Student: What surface of the target does this binder cover?

Tutor: A mostly helical face of a pectinesterase inhibitor domain-containing protein from Rubroshorea leprosula. It mixes acidic side chains with small polar and hydrophobic ones, and is bordered by loops. Every structure and outcome here is a computed prediction, untested by experiment.

Student: The target sequence is: MASCPSFSVVFLATASLLLTGHATARNLEESYDLCQNADFKDLCRNTIQGTNDPNAAVEMSINKLITKTENVKKVDERVSKQPKMSACSSNYDSAINNLKKALESVKQKDKQALMTALSHVVEDYSTCDDMVADGPLKSPLGSSNQDMIQMVSNILALATMIKF

The starting minibinder, 65 residues long, is: MSTEELVESILEEMEELKKKKTPYARKRRRALLKALGRLLEANEDEFEMIVFDEGDDVEVIVRKR

Co-folded model of the target and the binder:
Amino acid sequence: MASCPSFSVVFLATASLLLTGHATARNLEESYDLCQNADFKDLCRNTIQGTNDPNAAVEMSINKLITKTENVKKVDERVSKQPKMSACSSNYDSAINNLKKALESVKQKDKQALMTALSHVVEDYSTCDDMVADGPLKSPLGSSNQDMIQMVSNILALATMIKF
Amino acid sequence: MSTEELVESILEEMEELKKKKTPYARKRRRALLKALGRLLEANEDEFEMIVFDEGDDVEVIVRKR
Repeated sequence: MASCPSFSVVFLATASLLLTGHATARNLEESYDLCQNADFKDLCRNTIQGTNDPNAAVEMSINKLITKTENVKKVDERVSKQPKMSACSSNYDSAINNLKKALESVKQKDKQALMTALSHVVEDYSTCDDMVADGPLKSPLGSSNQDMIQMVSNILALATMIKF
Repeated sequence: MSTEELVESILEEMEELKKKKTPYARKRRRALLKALGRLLEANEDEFEMIVFDEGDDVEVIVRKR
């Protein structure tokens, strides 16, 4: 019959190895997960499509957000019935310009400029959302503004993964 | 817009969102807080940020160094 001391030692060693194995596997997955600090992890993963290079992930996400902002600007123009003088035209133009500055900042390895530009984009979308919140444009623009705020919030988190 | 002007604009927007008292406004205020935090980390020689958690609301003080 196995003695209790010998069996207990084997059991503790086995449990320790299992816990270490689970923690190690989870830590490795978190280390390779560029979206680990993102507030909207599913959106982040769908946006970066499995890339493991944080520079590429940020640039890809910025380009997708530029395209989305351009499309939402067209929606704004259509529902406002006043092209180029829509409710949020200047906010969306400012967001697109700051997203382009963010792309350039990644290439120039300028952390301060990158974070400033991305933070400005959050404010651009937030200001638009405030302007439309109590009016007839809340329904057509509000969901899109939320999506774009979530996207740029994820880009800010991805940017922390870049080595400057 | 200068970094200081942007910080002031974000803080003003956060105060307006605090007044609304809705789950959506709190979510958007939190997004602005995170953007502000990352902006100030990149400018830590110029600014200090102090964050207070008060239940559902987060309060922020920003000071120039």

How do they meet?

Tutor: Through two binder helices. Helix 1 runs along the target from Thr116 to Asp130. Helix 2 lies beside it, reaching target Gln112, Asp129, Leu156 and the loop residue Asp39. Each trial makes replacements in the best binder so far, the incumbent, and is compared with it.

Student: The first trial puts Leu32Val, Lys34Glu, Ala35Gln and Ala42Leu into helix 2. What happens?

Tutor: Predicted affinity falls, so the starting design stays. Binder Lys34 had a salt bridge with target Asp39, which glutamate could repel, and Ala35 sat against target Ser119 and Val122, where glutamine may not fit. The variant has no reliable placement, however, and no single replacement can be blamed.

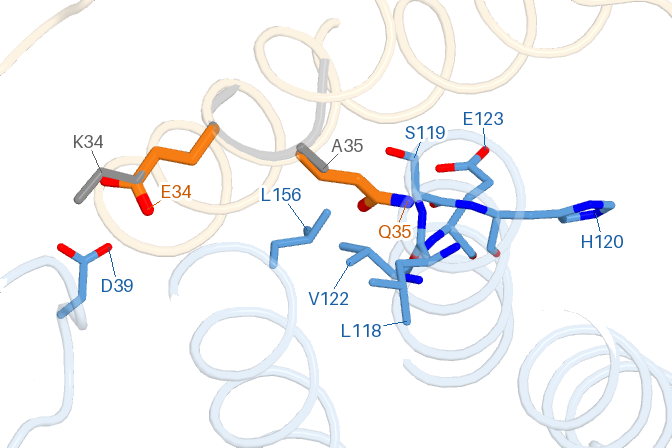
Ala35Gln and Lys34Glu are overlaid on the earlier pose near target Asp39, Ser119 and Val122, with old side chains gray, new ones orange and target residues blue. These views use one predicted model apiece and draw its polar contacts as dashes; some don't hold up in repeat predictions, and the text doesn't count them.

Student: What about Ser9Arg, in helix 1?

Tutor: It is expected to enhance affinity, and it joins the incumbent. Serine's hydrogen bond to target Glu123 gives way to glancing contacts with His120 and Glu123, while binder Leu39 gains packing against target Met115. A positive charge may suit this acidic area, though such light contacts explain little.

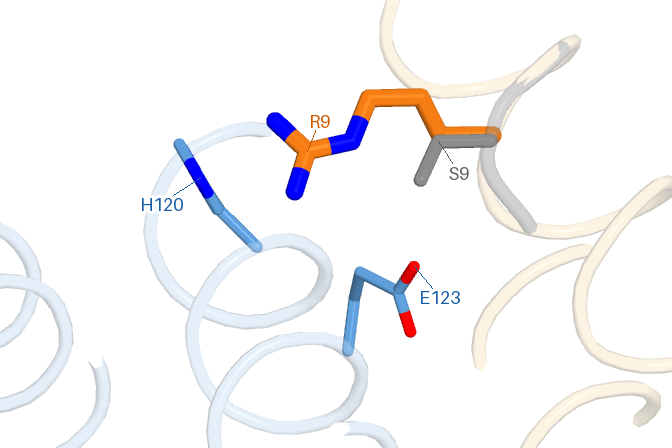
Ser9Arg is shown with target His120 and Glu123.

Student: And Thr3Ile, Leu6Ala, Glu41Arg and Ile61Glu together?

Tutor: Predicted affinity drops sharply, and the binding mode becomes uncertain. Binder Thr3 hydrogen-bonded to target Thr116, and Leu6 rested on Thr116, Ser119 and His120. Glu41 in helix 2 and Ile61 in strand 2 had no lasting target contact. Lost packing or a disturbed binder fold could be responsible.

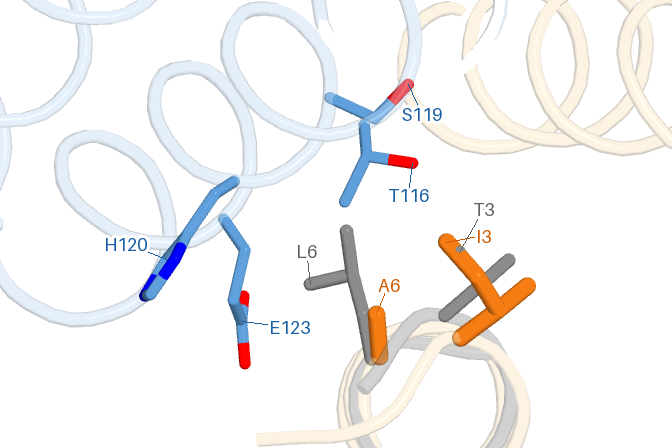
Leu6Ala and Thr3Ile are overlaid on the earlier pose beside target Thr116, Ser119 and His120.

Student: How does Glu13Lys, in helix 1, fare?

Tutor: It is expected to reduce affinity greatly. The glutamate hydrogen-bonded to target Ser126 but lay near the like charges of Glu123 and Asp130, so lysine looks chemically reasonable. With no dependable pose for the variant, the contacts leave this loss unexplained.

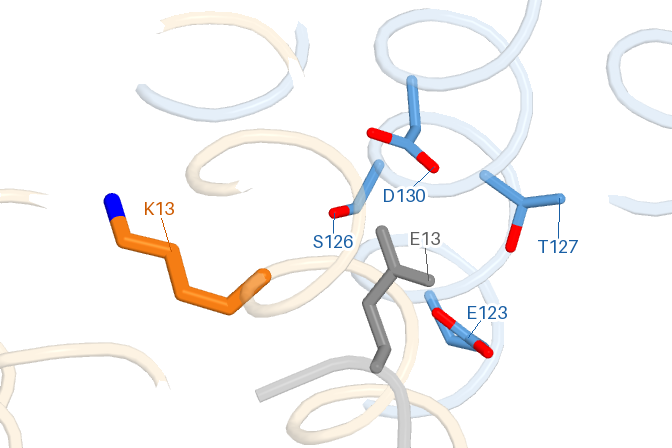
Glu13Lys is superimposed on the earlier pose near target Glu123, Ser126 and Asp130.

Student: What does Arg28Lys do in helix 2?

Tutor: Predicted affinity falls steeply, leaving no trustworthy pose. The arginine formed salt bridges with target Asp129 and Asp130, hydrogen-bonded to the Ser126 backbone and lay against Ile149. Lysine keeps the charge, so arginine's reach and its flat, branched hydrogen-bonding group probably matter.

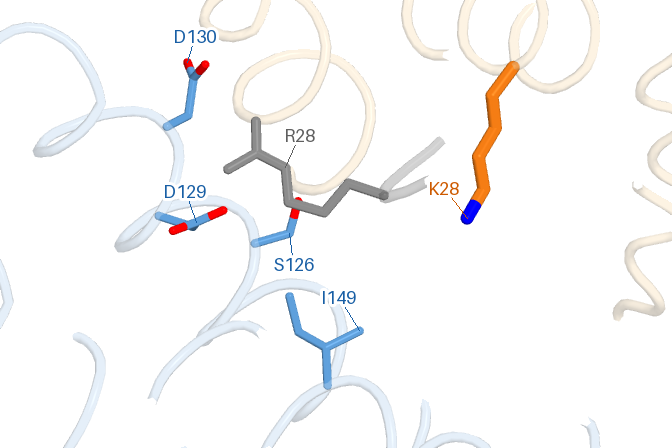
Arg28Lys is overlaid on the earlier pose among target Ser126, Asp129, Asp130 and Ile149.

Student: Suppose Glu13Lys comes with Glu48Ala, in strand 1?

Tutor: The pair brings a large fall in predicted affinity. Binder Glu48 had no stable contact with the target, and removing its charge does not rescue Glu13Lys. The placement is again unresolved.

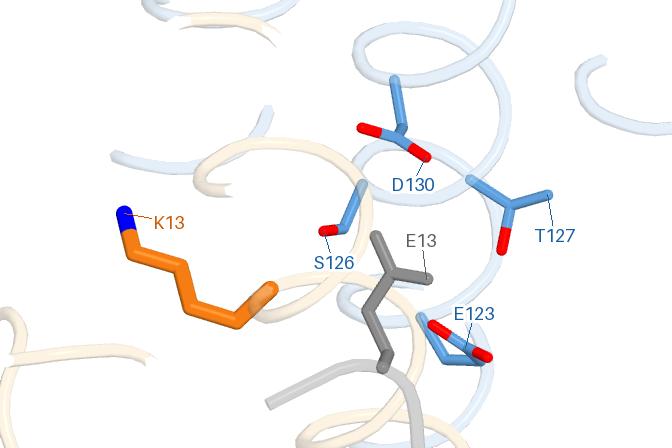
Glu13Lys from this pair is set on the earlier pose by target Glu123, Ser126 and Asp130.

Student: The next trial combines Thr3Phe, Glu13Lys, Lys27Glu and Lys34Arg. The result?

Tutor: Affinity is expected to be much lower. Besides position 13, this alters residues that bonded to target Thr116 (Thr3), grazed Gln146 (Lys27) and paired with Asp39 (Lys34). The new contacts cannot be read reliably, and since Glu13Lys alone fares so poorly, we learn little about its companions.

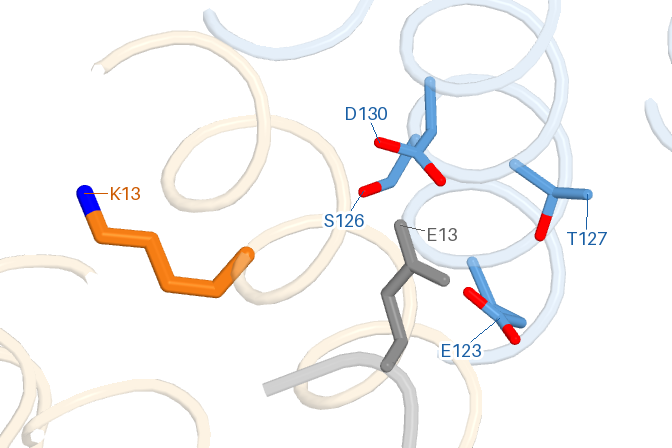
Glu13Lys from this combination is overlaid on the earlier pose near target Glu123, Thr127 and Asp130.

Student: What of Arg9Met, Arg28Tyr, Ala35Gly and Ala42Thr?

Tutor: Predicted affinity plunges, and no convincing pose emerges. Tyrosine cannot reproduce Arg28's salt bridges to target Asp129 and Asp130, glycine may loosen helix 2, and threonine adds bulk where Ala42 met target Lys111 and Met115. Any of the replacements could contribute.

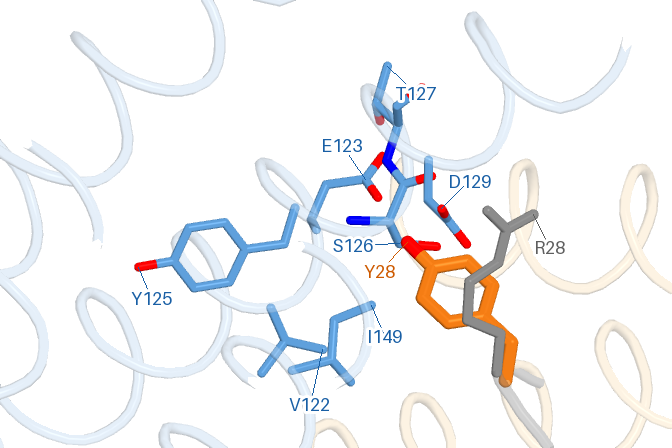
Arg28Tyr is superimposed on the earlier pose beside target Ser126, Asp129 and Ile149.

Student: And Lys20Ser, in helix 1?

Tutor: That replacement is expected to reduce affinity. Lysine made a salt bridge with target Asp130, whereas the short, neutral serine holds no contact. The lost charge pair is the likely cost.

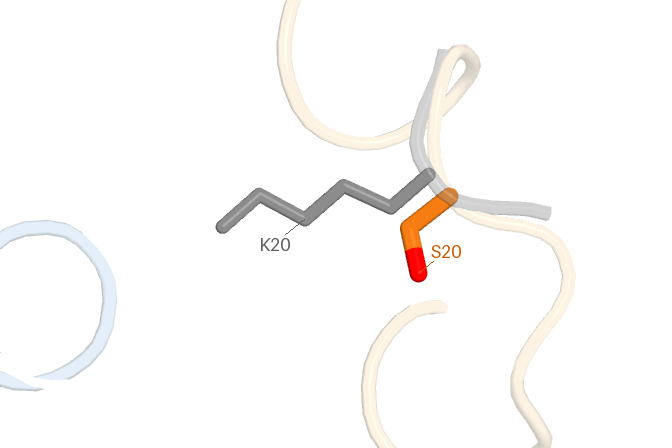
Lys20Ser is shown with the old binder overlaid on the new pose and no target residue near enough to draw.

Student: How about Glu13Lys with Ala31Leu, in helix 2?

Tutor: Predicted affinity falls a long way, so the incumbent still carries only Ser9Arg. Binder Ala31 just brushed target Val122 and Ile149. Leucine offers more hydrophobic surface, but this variant cannot be placed well enough to tell what it touches.

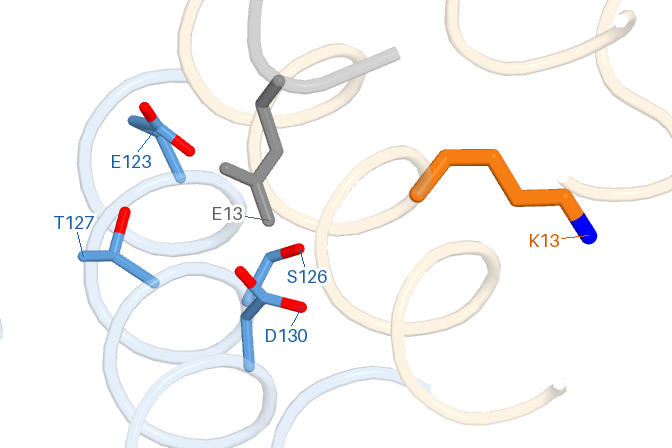
Glu13Lys from this variant is laid over the earlier pose near target Glu123, Ser126 and Asp130.

Student: What comes of Ile10Tyr, Glu13Lys, Lys27Glu and Ala31Leu?

Tutor: Predicted affinity rises greatly, and all four enter the incumbent. Where Ile10 hardly reached the target, Tyr10 hydrogen-bonds to the Ser119 backbone and packs against Ser119 and Val122. Binder Lys13 forms salt bridges with target Glu123 and Asp130 and a hydrogen bond with Thr127. Leu31 settles on the target loop at Asp39 and Phe40, while Glu27 only skims Phe40. Some contacts go, including binder Lys20's salt bridge.

Ile10Tyr and Lys27Glu are all that separate this from the previous trial. Tyrosine may anchor a pose in which Lys13 can use its charge, but no variant isolates that effect, so the credit belongs to the combination.

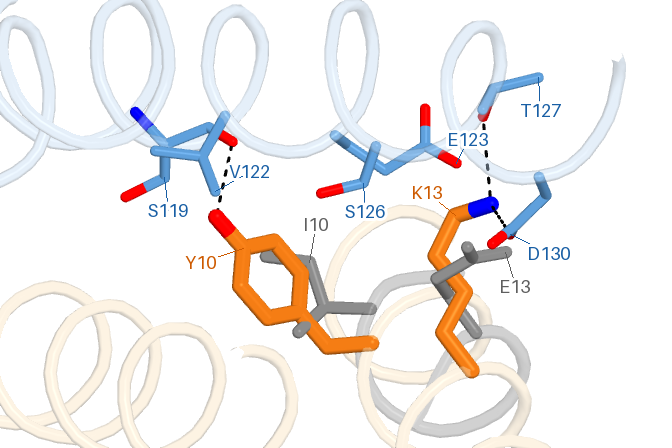
Glu13Lys and Ile10Tyr are shown with target Ser119, Val122, Glu123 and Asp130.

Student: What does Leu6Phe do in helix 1?

Tutor: It is expected to reduce affinity substantially. Phenylalanine keeps leucine's contacts with target Ser119 and His120 but loses Glu123. Binder Arg9's packing and Lys13's salt bridge with Glu123 also go, as does Tyr10's packing on target Val122. The larger ring seems to shift the helix.

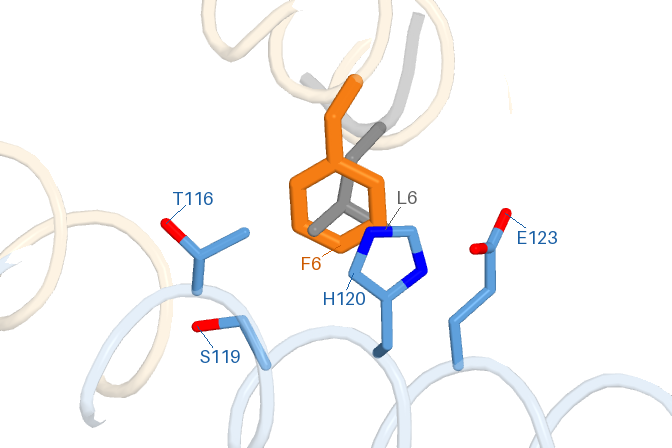
Leu6Phe appears beside target Thr116, Ser119, His120 and Glu123.

Student: And Leu31Tyr, in helix 2?

Tutor: Predicted affinity falls. Tyrosine lies against target Val122 and Ile149 instead of Asp39 and Phe40, which suggests that leucine's contact with the loop is worth more in this design.

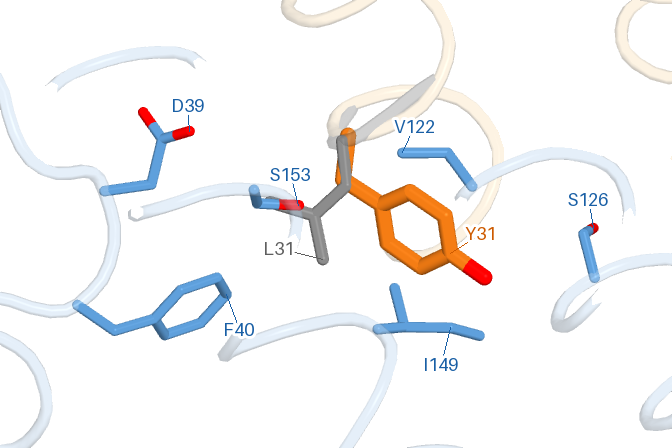
Leu31Tyr is shown among target Asp39, Phe40, Val122 and Ile149.

Student: How do Tyr24Arg and Leu32Tyr, both in helix 2, turn out?

Tutor: Together they are expected to enhance affinity, giving a new incumbent. Position 24 trades a hydrogen bond to target Asp129, and packing there and on Gln146, for a salt bridge with Asp129, despite the nearby positive charge of target Lys138. Leu32 only grazed target Val122 and Ser126, whereas Tyr32 packs against both and hydrogen-bonds to Glu123 and Ser126. This trial cannot divide the credit.

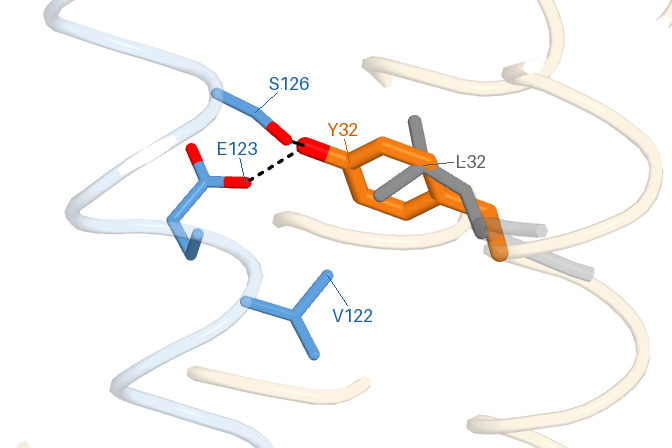
Leu32Tyr appears with target Val122, Glu123 and Ser126.

Student: What about Ala42Leu alone, further along that helix?

Tutor: Predicted affinity falls heavily. Leucine touches target Lys111 as well as Met115, but alanine's backbone hydrogen bond to Gln112 disappears. Although binder Asn43 gains a bond to Gln112, Thr3 loses its bond to target Thr116 and Tyr10 its packing on Val122. Bulk here probably pushes the binder out of position.

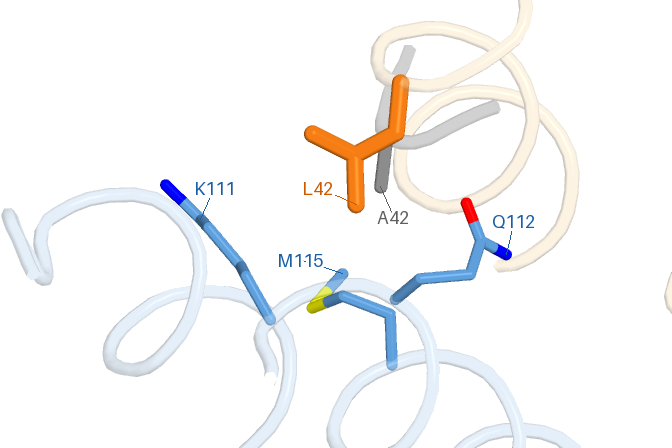
Ala42Leu is shown beside target Lys111, Gln112 and Met115.

Student: And Thr3Ile with Glu41Arg?

Tutor: Predicted affinity is about unchanged, and the incumbent stays. Isoleucine gives up the hydrogen bond to target Thr116 for a faint touch, and position 41 still makes no lasting contact. That points to Leu6Ala or Ile61Glu in the earlier loss involving this pair, although the surrounding design has since changed.

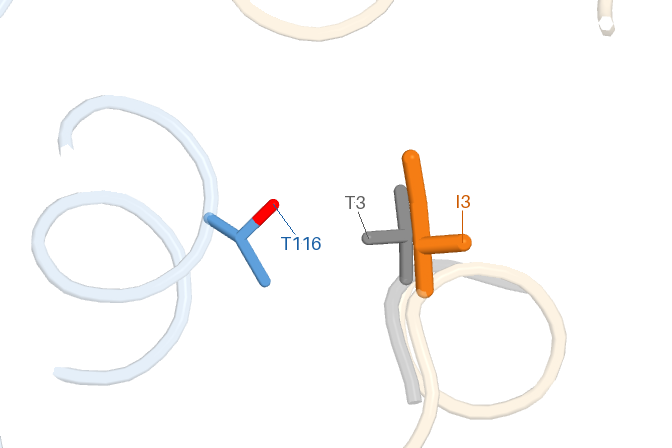
Thr3Ile is shown next to target Thr116.

Student: What happens with Tyr32Ala?

Tutor: Expected affinity hardly moves, so Tyr32 is kept. Alanine loses the ring's packing and hydrogen bonds, but binder Lys20 regains its bridge to target Asp130, and Arg24 reaches target Gln146 and the Gly142 backbone. These may compensate, or Arg24 may have supplied most of the earlier gain. A well-connected residue can still be dispensable.

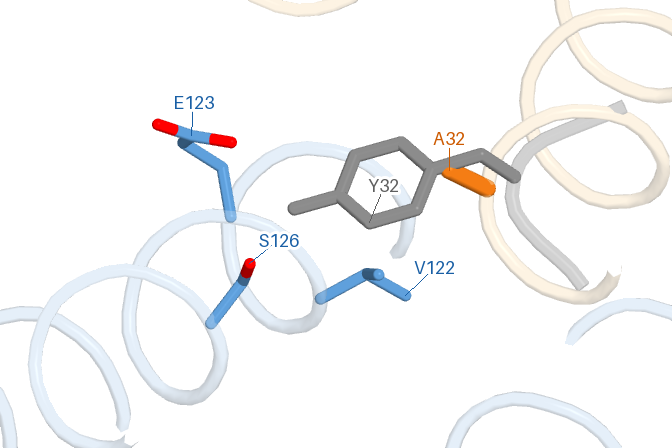
Tyr32Ala appears with target Val122, Glu123 and Ser126.

Student: How does Thr3Leu fare?

Tutor: Predicted affinity stays roughly level, and the replacement is not kept. Leucine only brushes target Thr116, again suggesting that threonine's hydrogen bond there adds little.

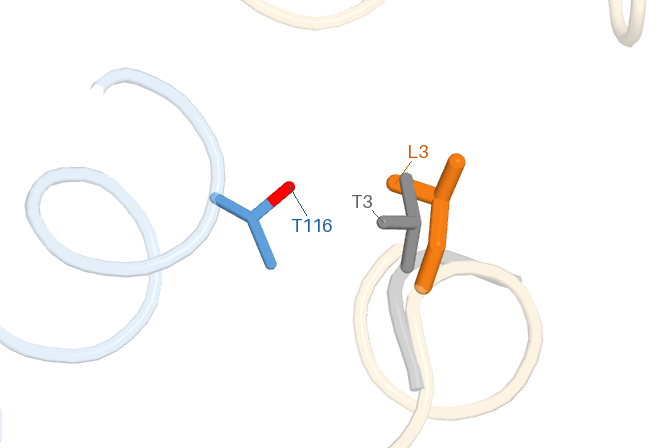
Thr3Leu is shown beside target Thr116.

Student: Which design is best overall?

Tutor: The one carrying Ser9Arg, Ile10Tyr, Glu13Lys, Tyr24Arg, Lys27Glu, Ala31Leu and Leu32Tyr. Its predicted affinity is far above the starting design's, and its interface is modelled with confidence. Its sequence is: MSTEELVERYLEKMEELKKKKTPRARERRRLYLKALGRLLEANEDEFEMIVFDEGDDVEVIVRKR

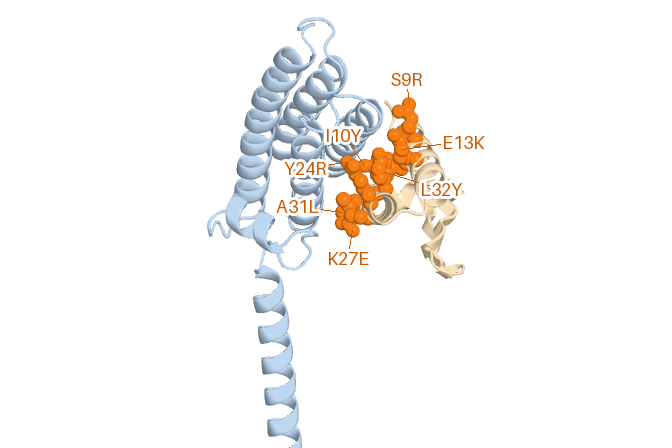
The whole final complex shows the target in pale blue, the binder in pale orange and side chains that differ from the start as orange spheres.

Student: So what does this target want from a binder?

Tutor: The predictions favor positive side chains facing its acids: binder Arg9 and Lys13 at target Glu123, Lys13 also at Asp130, Arg24 and Arg28 at Asp129, and Lys34 and Arg38 at Asp39. Charge alone seems insufficient, since Lys13 is favored only in the company of Tyr10, Glu27 and Leu31.

They also favor closely fitted packing: tyrosine at binder position 10 against target Ser119 and Val122, leucine at 6 against His120, leucine at 31 against the loop at Phe40, and a small alanine at 42 beside Met115. Binder positions 3 and 32 look more tolerant. The predictions argue against extra bulk at 6, 31 or 42, against removing a salt bridge with nothing in return, and against replacing Arg28, even with lysine.